Scientist: The target is a PPR containing-like protein from Spermatophyta: MLSKGQGTTMGTYAQLIQALDMDHRANEAHEFWLKKIGRDLHSVPWKLCNRMISIYYRNNMLENLIKLFKGLEAFDRQHPEKSIVQKVADSYEMLGLLEEKERVLEKYNHLFIEAAKGQNKKHRNASSKKNKKSGKPKK

The starting minibinder is: MPPKKLSPEERERRREIRRELRKLDRQIDKADRALENGPSPEEAARLRSEKLDLMLEAFEVMEDAPDEFVPQLEKMEKMFQKFMKRMENN

Predicted structure:
């Protein structure tokens, strides 16, 4: 492979932030992330970003979680895992940002379709032009 | 790189890096030996936190170090792997 120093560094970062979280030092993991890892998100492996999101969630650092996820969406490099989208949606809800919660759940709805197979979201397929939301259902 | 004539500042920086890494390595080894002696759960947690501090300090020293220190960085990765296993078993 290439220089071991570079690949080794990212692997070491992943272990460092996890070790800090396991030692109940999530604030230090966050500072380490800002200082060393998250300055250039497009170069950070998705597994490392997911790990940091999980750390933020576990430690109720919700604003940091949302900021990181928004940065990842801007690059659209990989589809987030279902569990990550759940944490993001929960975080938006706890912050009172319900419009963003709806956006995220709608954007990544495909990750949840396996659990609700057969429902065939006709509205999402016809999302085009009709006012499917307008008063048709029983209000 | 050793055959090149280093400035006095570059030579001093390399000496400082080696000195600090040796000091940290000795402190890490001491903590590892204490952990192997079966301390109480509270003492083990304190020792692991202390070891993590030492490993973080060593990593920062090596990250800014000249490329000749890459082998030490590889050793550091192995130490983190062992550290993580020990914390999982706790």
């Amino acid at each position: 492979m290439l220089s071991k120093g570079q690949g080794t560094t990212m692997g070491t970062y992943a272990q460092l932030i996890q070790a800090l979280d396991m030692d109940h030092r999530a604030n230090e993991a966050h500072e380490f992330w800002l200082k060393k890892i998250g300055r250039d998100l497009h170069s950070v492996p998705w597994k490392l970003c997911n790990r940091m999101i999980s750390i933020y969630y576990r430690n109720n650092m919700l604003e940091n979680l949302i900021k990181l996820f928004k940065g990842l969406e801007a690059f659209d490099r990989q589809h987030p895992e279902k569990s990550i989208v759940q944490k993001v949606a929960d975080s938006y809800e706890m912050l009172g940002l319900l419009e963003e919660k709806e956006r995220v759940l709608e954007k990544y709805n495909h990750l949840f379709i396996e659990a609700a197979k057969g429902q065939n979201k006709k509205h999402r397929n016809a999302s085009s032009k009709k006012n499917k939301k307008s008063g048709k259902p029983k209000k | 790189m050793p055959p090149k004539k280093l400035s006095p500042e570059e030579r001093e920086r390399r000496r400082e890096i080696r000195r600090e890494l040796r000091k940290l390595d000795r402190q890490i080894d001491k903590a590892d030996r204490a952990l192997e002696n079966g301390p109480s759960p509270e003492e083990a947690a304190r020792l692991r936190s202390e070891k993590l501090d030492l490993m973080l300090e060593a990593f920062e020293v090596m990250e800014d170090a000249p490329d000749e220190f890459v082998p030490q960085l590889e050793k550091m990765e192995k130490m983190f792997q062992k550290f993580m296993k020990r914390m999982e078993n706790n």

Colleague: Every structure here, and every gain, loss or tie, is a computational estimate, not a measurement.

Scientist: In which direction do methionine 76 to asparagine, glutamate 77 to arginine and arginine 86 to lysine, all in the binder's third helix, push predicted binding?

Colleague: Downward. Glu77 hydrogen-bonds to the target's Thr8 and Thr12, while Arg77 only rests against Thr8. The other two positions make no steady contact, but this candidate cannot apportion blame.

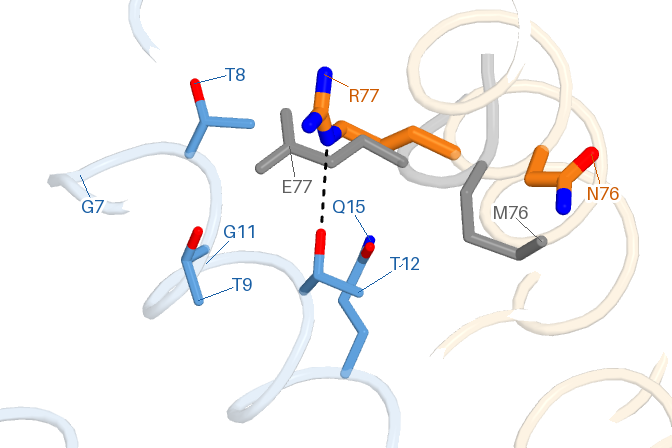
Glutamate 77 to arginine and methionine 76 to asparagine near target Thr8 and Thr12, with old side chains gray, new ones orange and target residues blue. Each close-up shows one of several predicted models, with close polar atoms joined by dashes; the description keeps to bonds found in a majority of the models.

Scientist: Would glutamate 77 to arginine alone be preferred over the starting design?

Colleague: No, the start is predicted to bind better. Arginine touches both target threonines but hydrogen-bonds to neither. Their hydroxyls may suit a carboxylate better than a long, positive side chain.

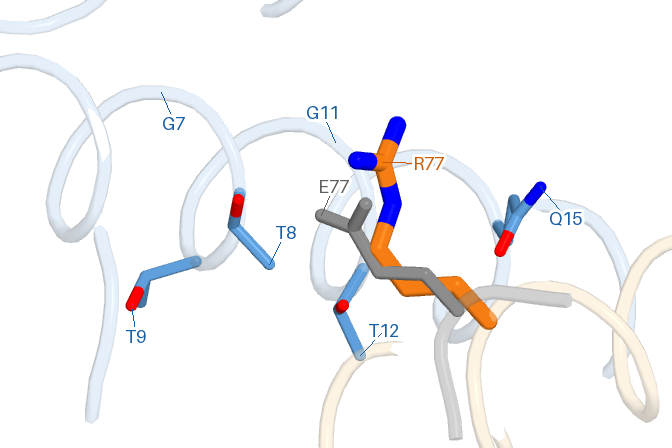
Glutamate 77 to arginine beside target Thr8 and Thr12.

Scientist: Choose a label for leucine 56 to phenylalanine, in helix two: beneficial, detrimental or neutral.

Colleague: Detrimental, by prediction. The ring extends leucine's contact with target Leu16 to Leu20 and Phe32, but binder Leu52, Phe59 and Phe80 each lose some packing. The extra bulk probably displaces its neighbors.

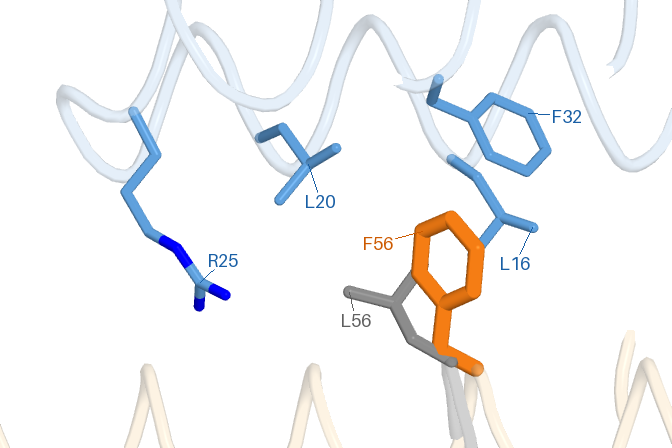
Leucine 56 to phenylalanine among target Leu16, Leu20 and Phe32.

Scientist: Are phenylalanine 59 to leucine, glutamate 77 to tyrosine and phenylalanine 80 to glutamine together bad news?

Colleague: Yes, predicted binding falls. Leu59 keeps the same partners, but Tyr77 lacks the hydrogen bonds to the target threonines, and Gln80 no longer reaches target Thr12. Lost bonding and reduced hydrophobic cover could both contribute.

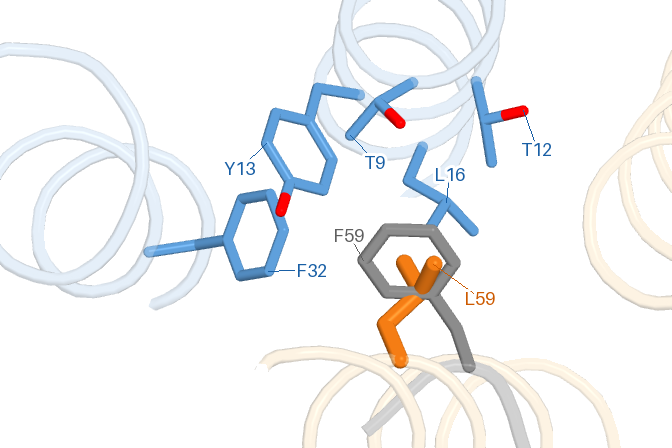
Phenylalanine 59 to leucine near target Thr12, Tyr13 and Leu16.

Scientist: What would you anticipate from glutamine 81 to glutamate, in helix three?

Colleague: A predicted improvement, making this the current lead. Glutamine only grazes target Gln15, whereas glutamate settles against it, and binder Leu73 reaches target Lys4. That closer fit may outweigh binder Glu77 losing its contact with target Thr8 and its hydrogen bond to Thr12.

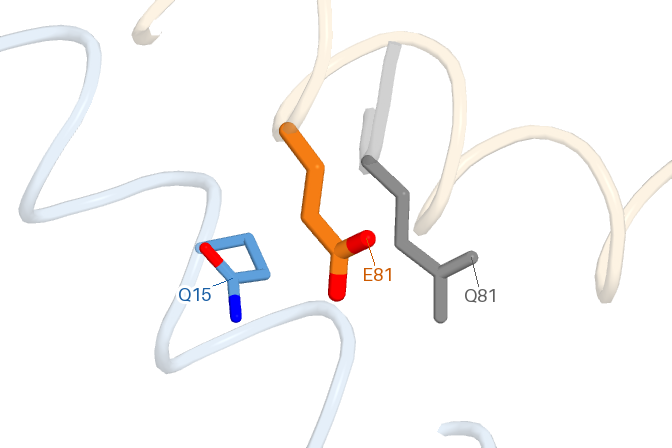
Glutamine 81 to glutamate beside target Gln15.

Scientist: Is combining aspartate 67 to tyrosine, glutamate 77 to glutamine and methionine 87 to tyrosine an upgrade or a downgrade?

Colleague: A large predicted downgrade, with no reliable placement of the binder. In the current lead, Asp67 brushes target Lys4, Glu77 meets Gly11, and Met87 lies against Met22 and Asp23. Removing negative charges or adding rigid rings might be responsible.

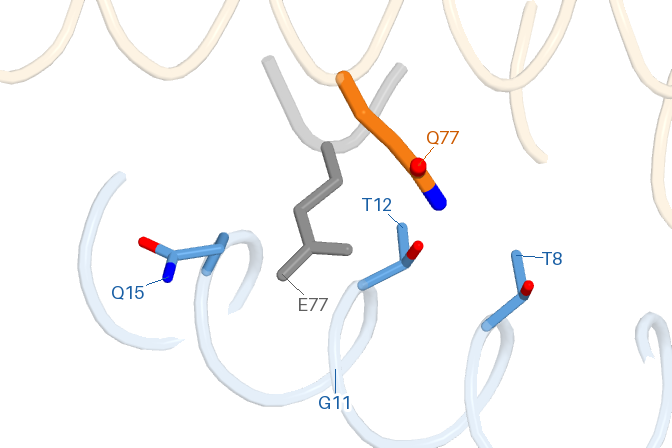
Glutamate 77 to glutamine, overlaid on the earlier pose near target Thr8, Gly11 and Thr12.

Scientist: With Glu81 in place, which way does glutamate 77 to arginine move binding?

Colleague: Down, in the prediction. Position 77 shifts from target Gly11 to Thr8, and the binder's contacts with target Lys4 and Tyr13 loosen. Glu77 has no hydrogen bond to lose here, so charge or size may matter too.

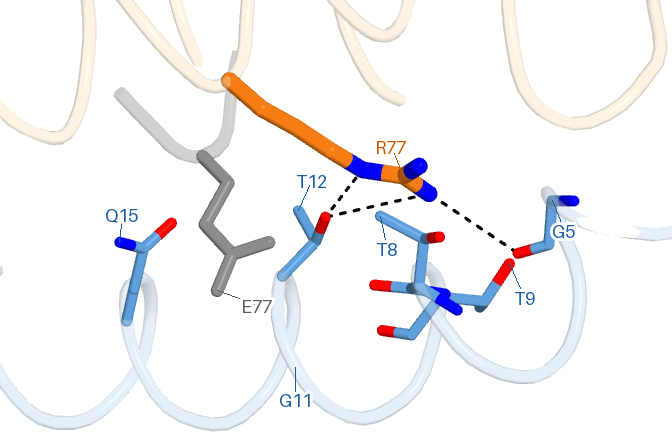
Glutamate 77 to arginine near target Thr8, Gly11 and Thr12.

Scientist: Would phenylalanine 59 to leucine alone be preferred over the current lead?

Colleague: No, the lead is expected to bind better. Its helix-two ring spans target Thr12, Tyr13, Leu16 and Phe32, while leucine here just skims Thr12. This broad patch seems to need more than hydrophobicity alone.

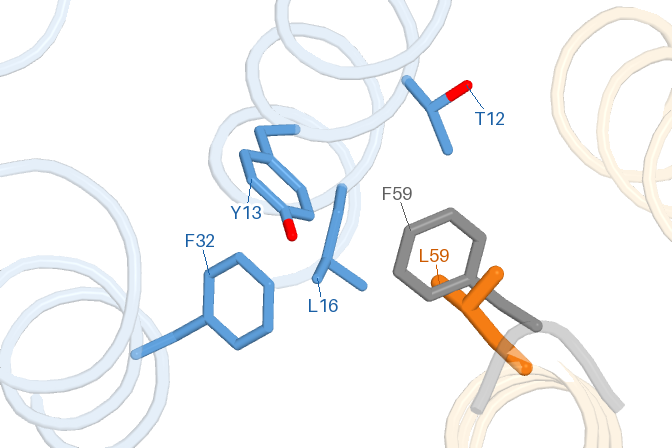
Phenylalanine 59 to leucine facing target Thr12, Tyr13, Leu16 and Phe32.

Scientist: How would you label aspartate 53 to leucine, methionine 87 to alanine and glutamate 88 to aspartate together?

Colleague: Strongly detrimental in the modelling, which finds no convincing complex. Leucine cannot keep Asp53's salt bridge to target Arg25, and alanine has little to offer target Met22 and Asp23. Glu88 only brushes Met22 to begin with. The effects cannot be separated.

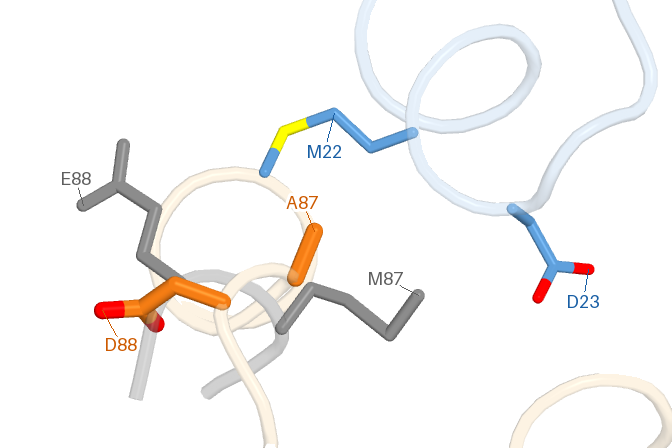
Methionine 87 to alanine and glutamate 88 to aspartate, overlaid on the earlier pose near target Met22 and Asp23.

Scientist: Is it bad news to combine aspartate 53 to tyrosine, alanine 65 to glutamine and glutamate 77 to leucine?

Colleague: Yes, very bad for predicted binding, and the pose is uncertain. The charge that pairs with target Arg25 disappears again, as does the one beside Gly11. Ala65, in a binder loop, bonds to target Lys4 through its backbone, so its replacement is harder to interpret.

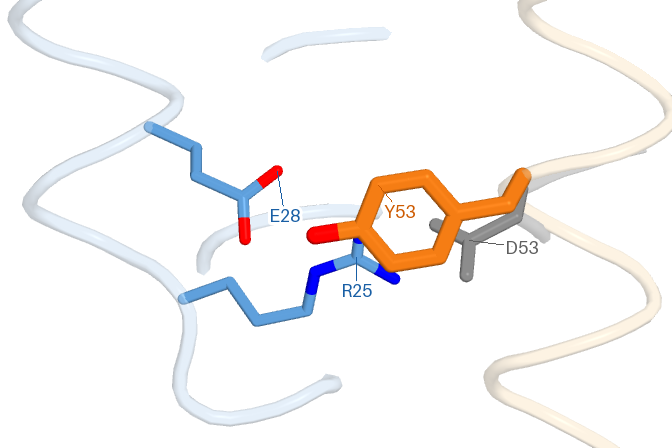
Aspartate 53 to tyrosine, overlaid on the earlier pose near target Arg25 and Glu28.

Scientist: What do you expect from arginine 13 to tyrosine, lysine 51 to tyrosine and arginine 86 to lysine, one in each helix?

Colleague: A large predicted improvement, and all three join Glu81 in the current lead. None touches the target steadily, before or after. Elsewhere, binder Glu60 gains a salt bridge to target Lys36 and Glu77 bonds to Thr12 again, while some contacts with target Lys4, Tyr13 and Asp23 go. The effect is presumably indirect, perhaps through the binder's fold or reduced positive charge, and no single replacement can take credit.

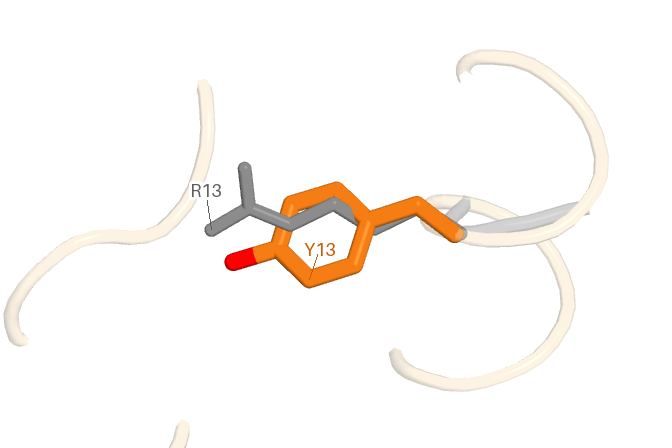
Arginine 13 to tyrosine, with the old binder overlaid on the new pose and no target residue close enough to draw.

Scientist: Is glutamate 60 to lysine, in helix two, an upgrade or a downgrade?

Colleague: A predicted downgrade. The salt bridge to target Lys36 goes, and Lys60 finds no steady partner. Facing a lysine with another positive charge probably turns attraction into repulsion.

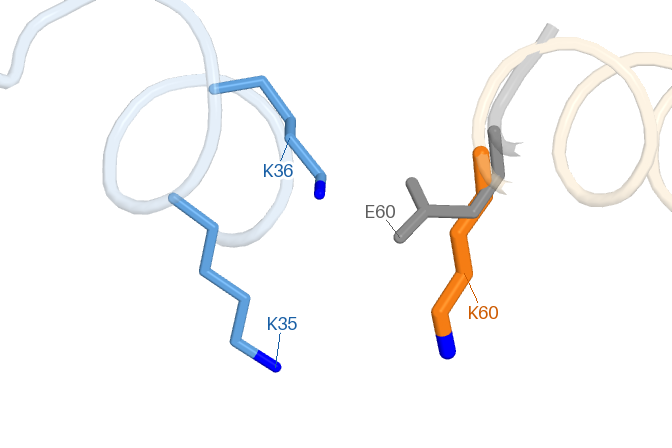
Glutamate 60 to lysine near target Lys35 and Lys36.

Scientist: Where do leucine 52 to tryptophan, phenylalanine 80 to valine and glutamate 88 to asparagine take binding?

Colleague: Far downward, by prediction, with no trustworthy pose. In the current lead, Leu52 fits against target Ala19 and Leu20, Phe80 covers Gln15, Leu16 and Ala19, and Glu88 meets Met22. Tryptophan may crowd this surface while valine leaves a gap.

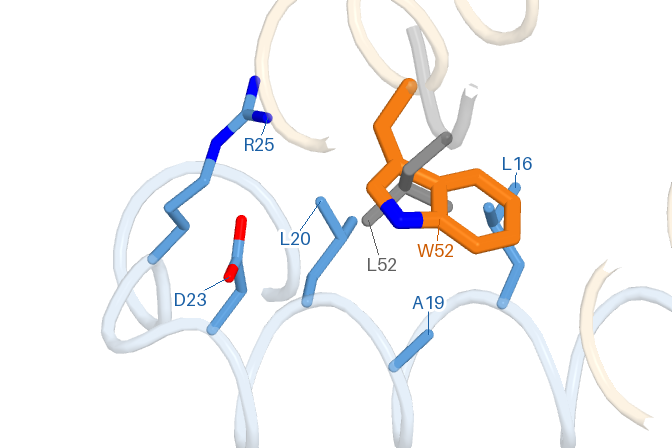
Leucine 52 to tryptophan near target Ala19, Leu20 and Asp23.

Scientist: Would aspartate 29 to alanine, glutamate 77 to arginine and methionine 79 to arginine be preferred over the current lead?

Colleague: No, they are predicted to bind about equally, so the lead stays. Arg77 gives up the hydrogen bond to target Thr12 and only grazes Gln6 and Thr12. Positions 29 and 79 stay clear of the interface. The contacts don't explain why arginine is tolerated this time.

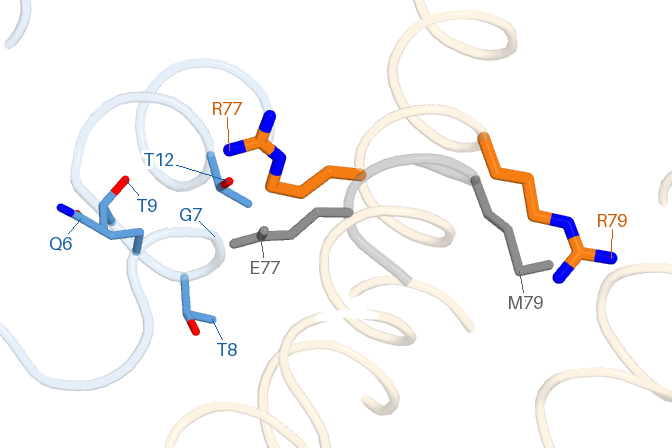
Glutamate 77 to arginine and methionine 79 to arginine near target Gln6, Thr8 and Thr12.

Scientist: Which label fits aspartate 53 to glutamate, glutamate 60 to leucine and glutamate 81 to aspartate?

Colleague: Severely detrimental, as computed, with no dependable binding arrangement. Leucine cannot form the salt bridge to target Lys36. The other replacements keep their charge but alter their reach toward target Arg25 and Gln15, which may also matter.

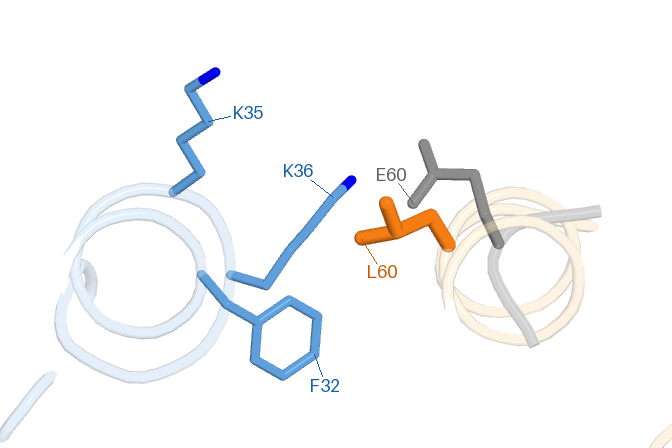
Glutamate 60 to leucine near target Phe32, Lys35 and Lys36.

Scientist: Is methionine 62 to glycine bad news?

Colleague: Yes, predicted binding weakens, though neither residue steadily contacts the target. Glycine is a poor helix former and may loosen helix two, which carries binder Phe59, Glu60 and Glu63.

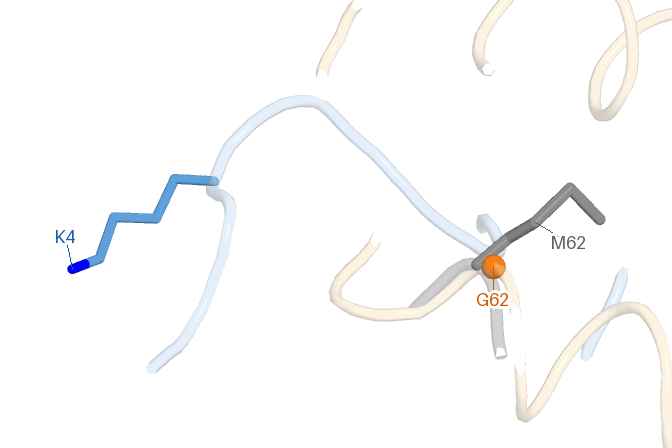
Methionine 62 to glycine, with target Lys4 nearby.

Scientist: What would you anticipate from phenylalanine 80 to glutamate?

Colleague: A predicted decline. Glutamate still touches target Gln15 and Leu16, and adds a hydrogen bond to the Leu16 backbone, but loses Ala19. That bond probably cannot repay putting a charge on a largely hydrophobic patch.

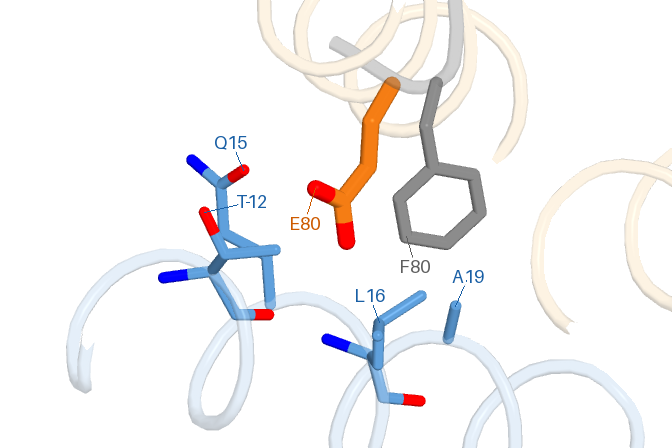
Phenylalanine 80 to glutamate near target Gln15, Leu16 and Ala19.

Scientist: Which design is best overall?

Colleague: The one carrying arginine 13 to tyrosine, lysine 51 to tyrosine, glutamine 81 to glutamate and arginine 86 to lysine. It is predicted to bind far better than the start, with a confidently modelled interface: MPPKKLSPEEREYRREIRRELRKLDRQIDKADRALENGPSPEEAARLRSEYLDLMLEAFEVMEDAPDEFVPQLEKMEKMFEKFMKKMENN

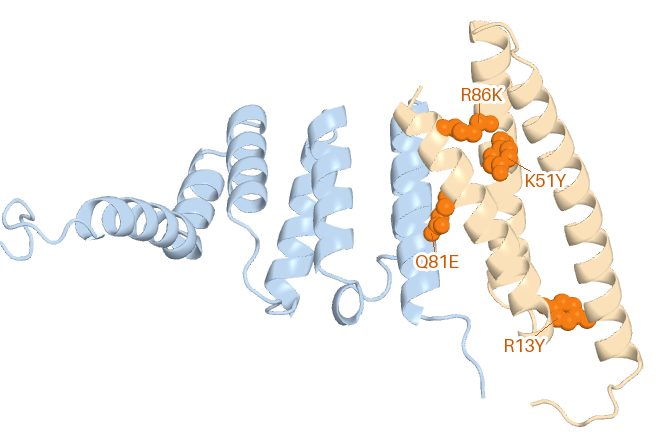
The final complex, with the target pale blue, the binder pale orange and side chains that differ from the start as orange spheres.

Scientist: What does this target want from a binder?

Colleague: The predictions favor a fitted hydrophobic center from helices two and three. Binder Leu52, Leu56, Phe59 and Phe80 cover the surface around target Leu16, Ala19, Leu20 and Phe32, with Met84 and Met87 extending the cover toward Met22. Single replacements support leucine at 56 and aromatic rings at 59 and 80.

Around that center, they favor acidic side chains: binder Asp53 for target Arg25, Glu60 and Glu63 for Lys36, Glu77 near Thr12, and Glu81 near Gln15. Binder Ser49 adds a hydrogen bond to target Asp23. Evidence for Leu52, Asp53 and Met87 comes only from contacts and combined replacements, and positions 49, 63 and 84 are never varied.

The predictions also favor keeping Tyr13, Tyr51 and Lys86 together on the binder, although they lie outside the interface. They argue against extra bulk at 56, a smaller side chain at 59, a negative charge at 80, lysine at 60, glycine at 62 and, in most settings, arginine at 77.